A phenylalanine on one of the target's helices, with an isoleucine beside it, offers a binder an oily foothold. The target is an HPt domain-containing protein from an unclassified Bacteroidota bacterium, and the binder is a helical miniprotein of 67 residues. Every structure and every change in binding described here is computed, not measured.

Target: MPNQASNQYHLTKLYSFIGEEPGPVKEMVVIFLQSSTELLQDISTGITLQDFEKISKAAHKLKPSLDIFGIDDMYDTIREIELNARNKTNPDLIKQRIDQLENRLKPAILQMREDYSL

Starting binder: MKKIDDMDVDEVEAILKKILKKYPNSKAAKAALKMVEKLKHEKGDDPEEKEQLLIFIYQFLEYILSS

Co-folded model of the target and the binder:
Amino acid sequence: MPNQASNQYHLTKLYSFIGEEPGPVKEMVVIFLQSSTELLQDISTGITLQDFEKISKAAHKLKPSLDIFGIDDMYDTIREIELNARNKTNPDLIKQRIDQLENRLKPAILQMREDYSL
Amino acid sequence: MKKIDDMDVDEVEAILKKILKKYPNSKAAKAALKMVEKLKHEKGDDPEEKEQLLIFIYQFLEYILSS
């Protein structure tokens, strides 16, 4: 069942750190979109190449960004990806969780791009 | 030269202040410095939460420095 686009992310935590001025907020959104897109690509490449270090490092970096940008329903998923990749355990589970992460993040990224005309 | 991933919060703050001296209108550097100041002033934060926020700030420092 599709959720309304306004529930894909929230900026409450970001606002608590930097305030709500549109300029600085938009700049942080630009940086997040570039970083998260790049990190998702690293994770996808990592699973394809069975490069578990690449997966764990990208998940580690993405994890705090999900919290700050209100995508915290994926926080446990990203931690599970990071932990299993670091330990080189459960590769089929890692793949399943990566699919879940991508299915959740790609729409949120697109919504943020639309919301900020990026 | 020390890698960004190895910097502590004081080193990140110093670099952001140096960037702002050269580029006073950088919105990204101003926002990142506000986050550093919040990180330093938040009482009761456990070390893991502070590390996670610092990792987040590293990404913005990397972006700013690559521009």
């Amino acid at each position: 069942m599709p959720n309304q686009a306004s529930n894909q992310y929230h900026l409450t935590k970001l606002y608590s750190f930097i305030g709500e001025e549109p300029g600085p907020v938009k700049e942080m959104v630009v940086i997040f979109l570039q970083s998260s897109t790049e990190l998702l690509q690293d994770i996808s490449t990592g699973i394809t190449l069975q490069d578990f270090e690449k997966i764990s490092k990208a998940a580690h970096k993405l994890k705090p960004s999900l919290d700050i940008f209100g995508i915290d329903d994926m926080y446990d998923t990203i931690r599970e990806i990071e932990l299993n990749a670091r330990n080189k355990t459960n590769p089929d589970l890692i793949k399943q969780r990566i699919d879940q992460l991508e299915n959740r993040l790609k729409p949120a990224i697109l919504q943020m791009r639309e919301d900020y005309s990026l | 030269m020390k890698k960004i991933d190895d910097m502590d919060v004081d080193e990140v703050e110093a670099i952001l202040k140096k960037i702002l001296k050269k580029y006073p209108n950088s919105k990204a550097a101003k926002a990142a410095l506000k986050m550093v100041e919040k990180l330093k002033h938040e009482k009761g934060d456990d070390p893991e939460e502070k590390e996670q926020l610092l990792i987040f700030i590293y990404q913005f420092l990397e972006y700013i420095l690559s521009s």

The binder's helix 2 lies against the target's F17, I18 and M28, while helix 3 reaches the target's I31, P64, I68 and F69. Each mutant carries two swaps in the binder and is compared with the working design, the best so far.

## A31V/M35A

Binder residues A31 and M35, on helix 2, both touch the target's I18 and M28, and M35 also reaches its F17. Which is predicted to bind more tightly, A31V/M35A or the starting design?

The starting design, by far. The mutant cannot be placed reliably on the target. Alanine probably leaves a hollow where methionine was, and valine may crowd its own spot.

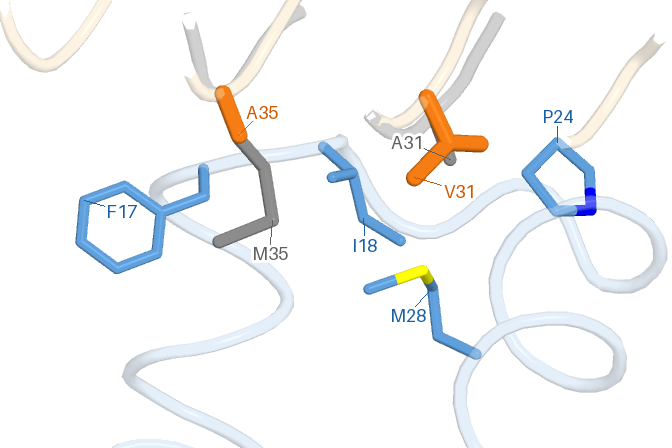
A31V/M35A beside the target's F17, I18, P24 and M28, with old side chains gray, new ones orange and target residues blue. Each close-up shows one of several predicted models, with close polar atoms joined by dashes; the text follows the consensus of the predictions, so the two can differ.

## A31I/F56E

Binder A31 faces the target's I18 and M28, while F56, on helix 3, nestles among the target's P64, S65, I68 and F69. How does predicted affinity change with A31I/F56E?

It falls steeply, and no trustworthy complex emerges. Burying a charged glutamate in a largely oily pocket is likely costly, though the bulkier isoleucine may share the blame.

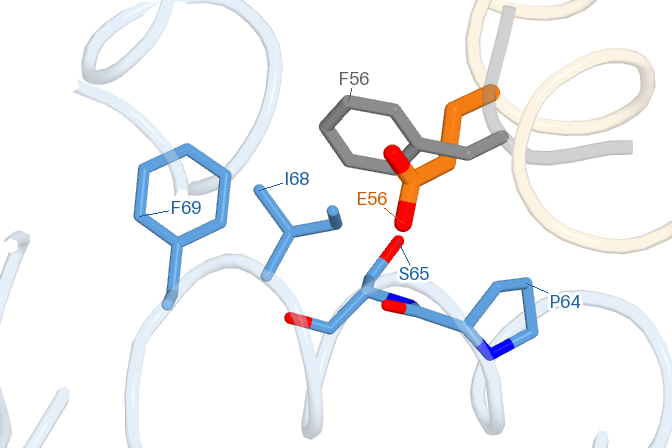
F56E, laid onto the earlier design's pose, with the target's P64, S65, I68 and F69.

## K38F/Q52D

On helix 2, K38 hydrogen-bonds to the backbone of the target's S16 and leans on its F17. On helix 3, Q52 touches the target's P64. Is K38F/Q52D expected to enhance or reduce affinity?

To reduce it. The new residues still meet the target's F17 and P64, but phenylalanine cannot make the hydrogen bond, and binder Q59 loses one to the target's S65. Those losses may explain the decline.

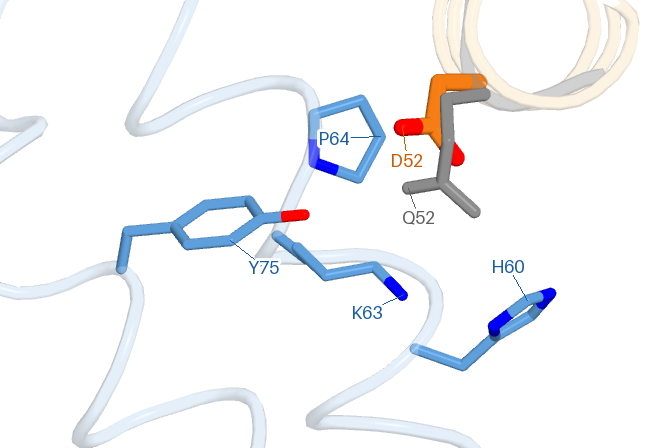
Q52D with the target's H60, K63, P64 and Y75.

## K27D/M35L

Binder K27, early in helix 2, touches the target's G23, and M35 covers the target's F17, I18 and M28. Which has the tighter predicted binding, K27D/M35L or the starting design?

The mutant, which becomes the working design. Binder D27 meets the target's G23, P24 and E27, and L35 keeps all of methionine's partners, although binder A31 leaves the target's I18 and K38 loses its hydrogen bond. Leucine may fill the same space with less flexibility to give up, but either swap could be responsible.

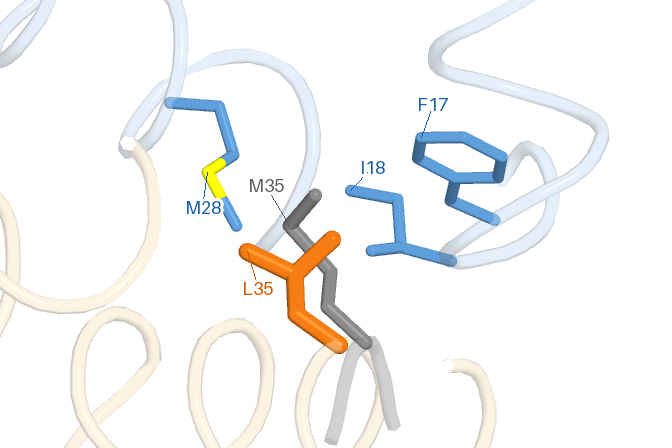
M35L with the target's F17, I18 and M28.

## A32F/Y63S

On helix 2, A32 only grazes the target's M28. On helix 3, Y63 now hydrogen-bonds to the target's E27 and rests on its I31 and Q34. What does A32F/Y63S do to predicted affinity?

It drops sharply. Binder F32 reaches the target's M28 and I31, but S63 scarcely brushes its Q34. Binder L35 and F60 lose the target's M28, and F56 loses its P64. The new ring may wedge the surfaces apart just as the tyrosine's support disappears.

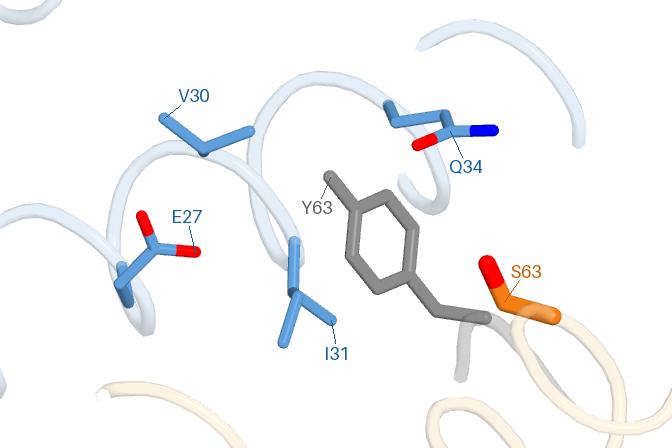
Y63S with the target's E27, V30, I31 and Q34.

## A31H/F60S

Binder A31 now sits against the target's P24 and M28, and F60, on helix 3, against the target's M28 and I31. Should A31H/F60S strengthen or weaken binding?

It is expected to weaken it greatly, and the mutant finds no dependable position. Both swaps bring polar groups to a hydrophobic patch, and histidine probably needs more room than alanine leaves.

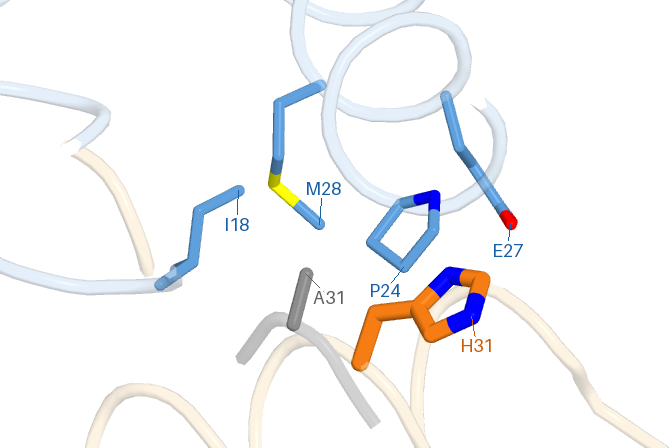
A31H with the target's I18, P24, E27 and M28.

## K34Y/L35Q

On helix 2, K34 touches the target's I18, hydrogen-bonds to its backbone and forms a salt bridge with the target's E21. Binder L35 covers the target's F17, I18 and M28. Does the prediction favor K34Y/L35Q or the working design?

The working design, by a wide margin; the mutant's placement is uncertain. Tyrosine cannot keep the salt bridge, and glutamine's amide is probably a poor match for three greasy neighbors.

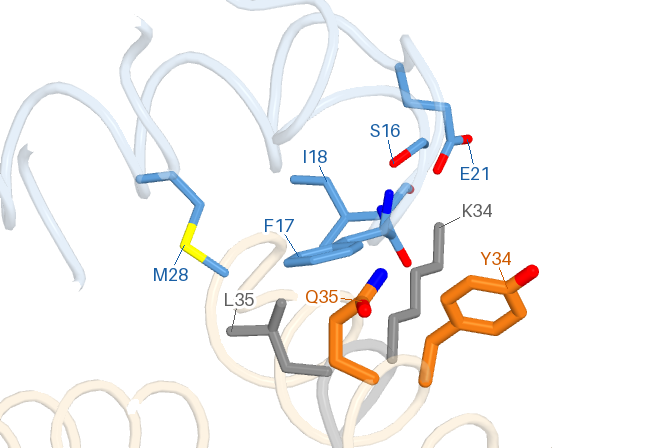
K34Y/L35Q, laid onto the earlier design's pose, with the target's S16, F17, I18, E21 and M28.

## E51R/F56L

On helix 3, E51 just brushes the target's H60, while F56 contacts the target's M28, P64, S65, I68 and F69. Which way does predicted affinity move with E51R/F56L?

Far down. Binder R51 has no lasting partner, and L56 keeps only the target's I68. Binder K34 and Q59 also lose hydrogen bonds. Leucine is hydrophobic but seems too small to span the pocket that the ring fills.

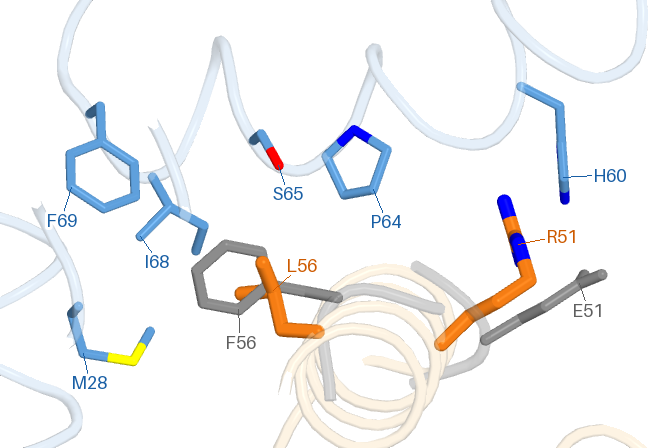
E51R/F56L with the target's M28, H60, P64, S65, I68 and F69.

## A31V/L53R

Binder A31 touches the target's P24 and M28, and L53, on helix 3, touches the target's F17. Is A31V/L53R expected to help or hurt affinity?

To hurt it badly. Binder V31 adds the target's I18, and R53 still meets its F17, but binder D27 leaves the target's G23 and K34 leaves its I18. Valine may lift helix 2, or arginine's charge may sit poorly by the ring. Every enlargement at position 31 has accompanied a large predicted loss, though never as a lone swap.

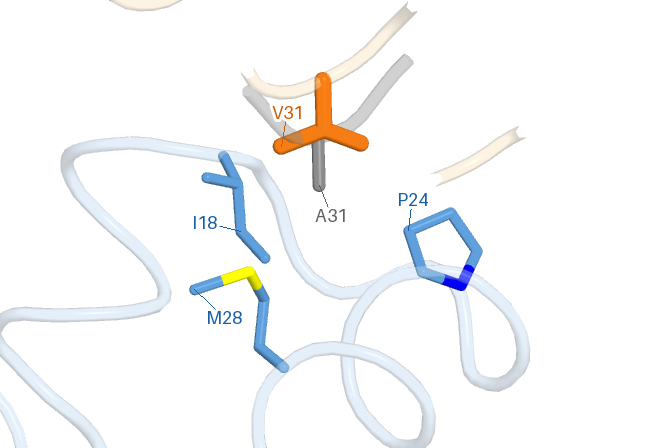
A31V with the target's I18, P24 and M28.

## A32G/Q59M

Binder A32 hardly reaches the target's M28. On helix 3, Q59 hydrogen-bonds to the target's S35 and the backbone of its K61. Which is modelled to bind more tightly, A32G/Q59M or the working design?

The mutant, and both swaps carry forward. Binder G32 makes no stable contact, M59 lies against the target's S35, and binder E62 gains a salt bridge to the target's K61. Glutamine's hydrogen bonds are gone, as is that of binder K34. The salt bridge and methionine's easier burial may more than compensate.

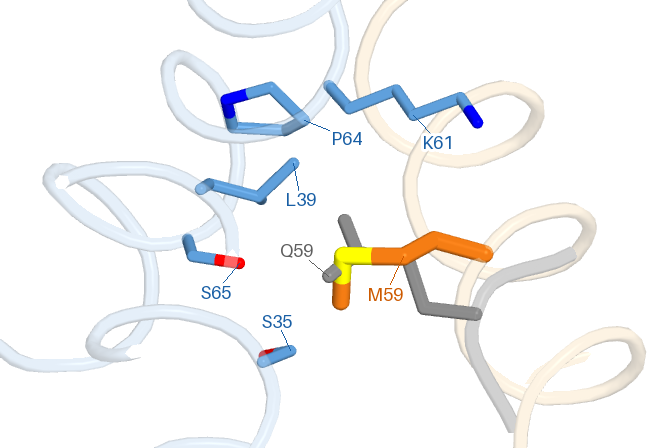
Q59M with the target's S35, L39, K61, P64 and S65.

## D6E/E37K

Binder D6, in a loop, and E37, on helix 2, have no regular contact with the target. How does predicted affinity respond to D6E/E37K?

It holds about steady, and the working design stays. Neither new residue engages the target, which is probably why even a charge reversal passes unnoticed.

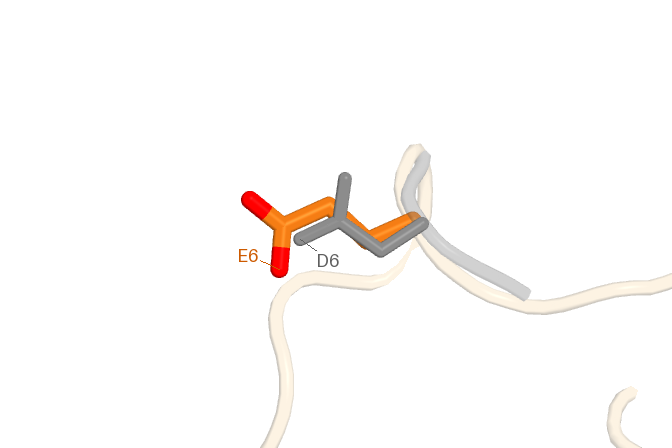
D6E, with no target residue close enough to be drawn.

## D27R/L35V

Binder D27 meets the target's G23, P24 and E27, and L35 meets the target's F17, I18 and M28. Is D27R/L35V expected to raise or lower affinity?

To lower it greatly, leaving no credible arrangement of the pair. Valine is shorter than leucine and less at home in a helix, so it may fail to cover the patch. Arginine's bulk could also contribute.

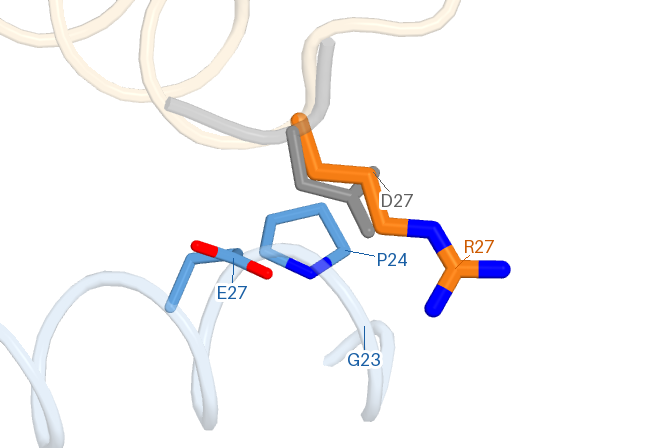
D27R with the target's G23, P24 and E27.

## M1Q/V12G

Neither M1, at the binder's tip, nor V12, in helix 1, holds a contact with the target. Which should bind more tightly, M1Q/V12G or the working design?

The working design is predicted to, by far. The new residues also stay clear of the target, so contacts do not explain this. Glycine may destabilize helix 1 and the fold it supports.

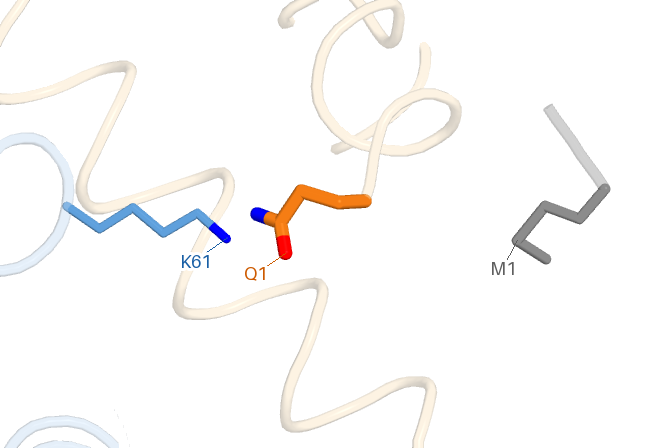
M1Q, with the old binder laid onto the new pose, and the target's K61.

## I55Y/F60M

On helix 3, I55 rests on the target's H60 and P64, and F60 on the target's M28 and I31. What becomes of predicted affinity with I55Y/F60M?

It barely moves, and the working design is kept. Binder Y55 hydrogen-bonds to the target's S35 and touches its K61, while M60 keeps phenylalanine's partners and adds the target's E27. Other contacts appear, but binder E62 loses its salt bridge, so gains and losses may cancel.

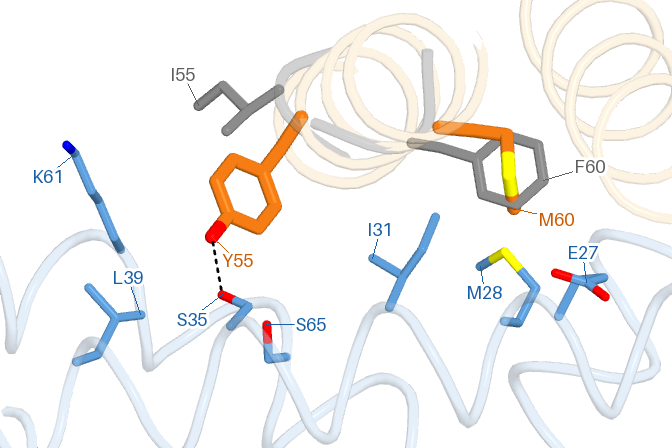
I55Y/F60M, with the old binder laid onto the new pose, and the target's E27, M28, I31, S35, L39, K61 and S65.

## Y23K/F60V

Binder Y23 lies in a loop without a firm target contact, and F60 touches the target's M28 and I31. Is Y23K/F60V expected to enhance or reduce affinity?

To enhance it, making this the working design. Binder K23 stays unengaged, and V60 keeps both partners. Binder Y63 settles against the target's E27 with a hydrogen bond, and A31 trades the target's P24 for its I18, though binder L35 and F56 each lose a contact. A smaller hydrophobe may let the helices reseat, but the loop swap could matter too.

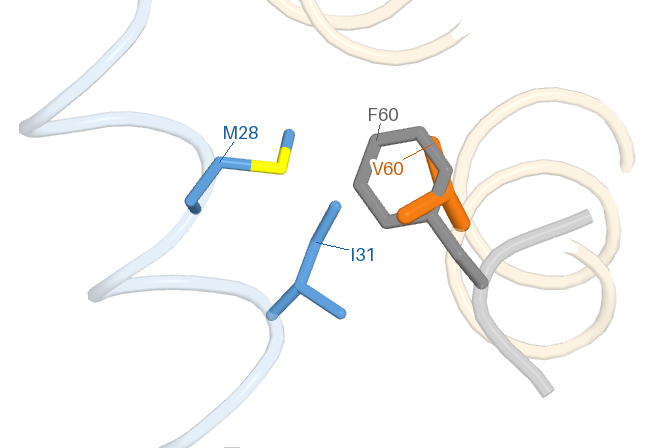
F60V with the target's M28 and I31.

## K34L/E48D

Binder K34 now simply leans on the target's I18, and E48, on helix 3, skims the target's Y75. Which has the stronger predicted binding, K34L/E48D or the working design?

Neither; they look equivalent, and the swaps are left behind. Binder L34 keeps the same partner, while D48 drifts out of contact. Leucine apparently stands in for the carbon stretch of lysine.

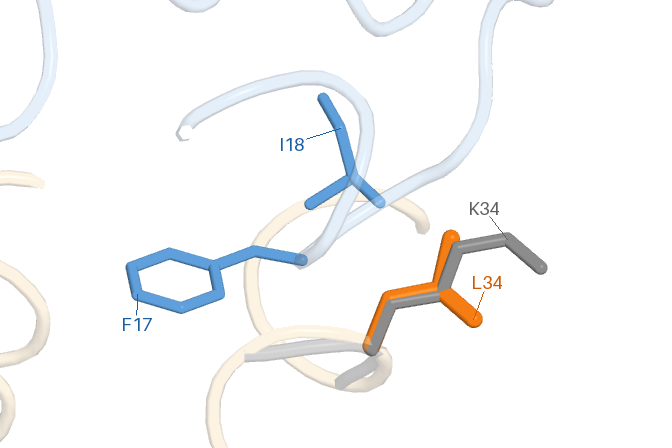
K34L with the target's F17 and I18.

## I4L/I55A

Binder I4, in a loop, has no lasting target contact, while I55 lies against the target's H60 and P64. How does I4L/I55A alter predicted affinity?

It falls. Binder L4 remains uninvolved, and A55 only skims the target's P64. Binder M59 picks up the target's I31 and S35, but this seemingly cannot replace the surface that a large residue at 55 covers.

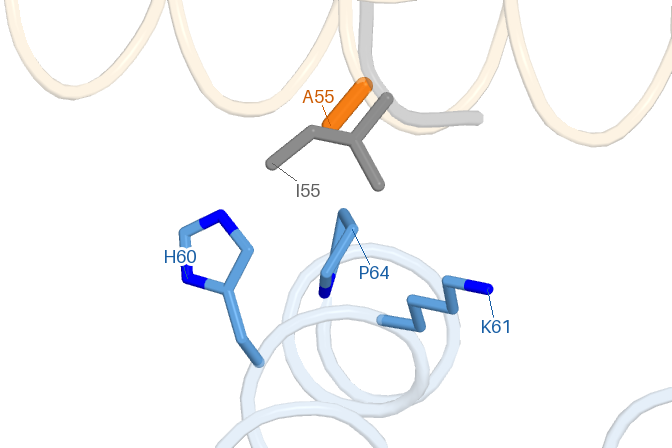
I55A with the target's H60, K61 and P64.

## What the target asks of a binder

The best design carries Y23K/K27D/A32G/M35L/Q59M/F60V. It is predicted to bind far better than the start, and its modelled interface is confident.

Final binder: MKKIDDMDVDEVEAILKKILKKKPNSDAAKAGLKLVEKLKHEKGDDPEEKEQLLIFIYMVLEYILSS

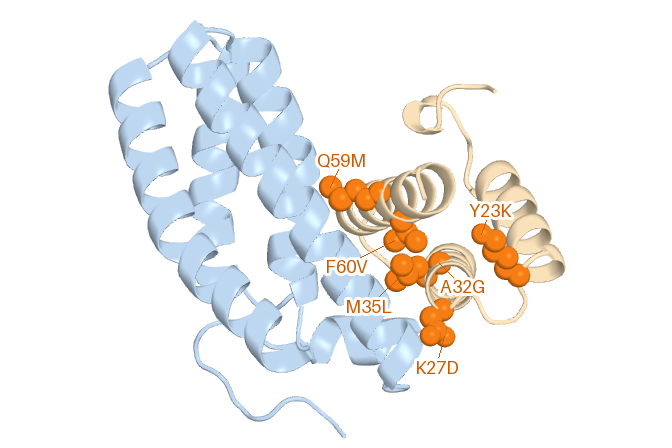
The whole final complex, with the target pale blue, the binder pale orange and side chains that differ from the start as orange spheres.

Since all swaps came in pairs, the lessons for single positions are inferences. On binder helix 2, the predictions favor a small alanine at 31 and a leucine at 35, facing the target's F17, I18 and M28. Position 32 seems best kept tiny, aspartate suits 27 beside the target's G23 and P24, and 34 accepts lysine or leucine.

On binder helix 3, they favor phenylalanine at 56 against the target's I68 and F69, leucine at 53 against its F17, and a sizable residue at 55 near its H60 and P64. Methionine is acceptable at 59. Position 60 suits a hydrophobe, with valine enough to meet the target's M28 and I31, and tyrosine at 63 offers both a ring for the target's I31 and a hydroxyl for its E27.

The predictions argue against enlarging binder positions 31 or 32, shrinking 35, 55, 56 or 63, putting polar or charged groups at 35, 53, 56 or 60, and placing glycine at 12 in helix 1.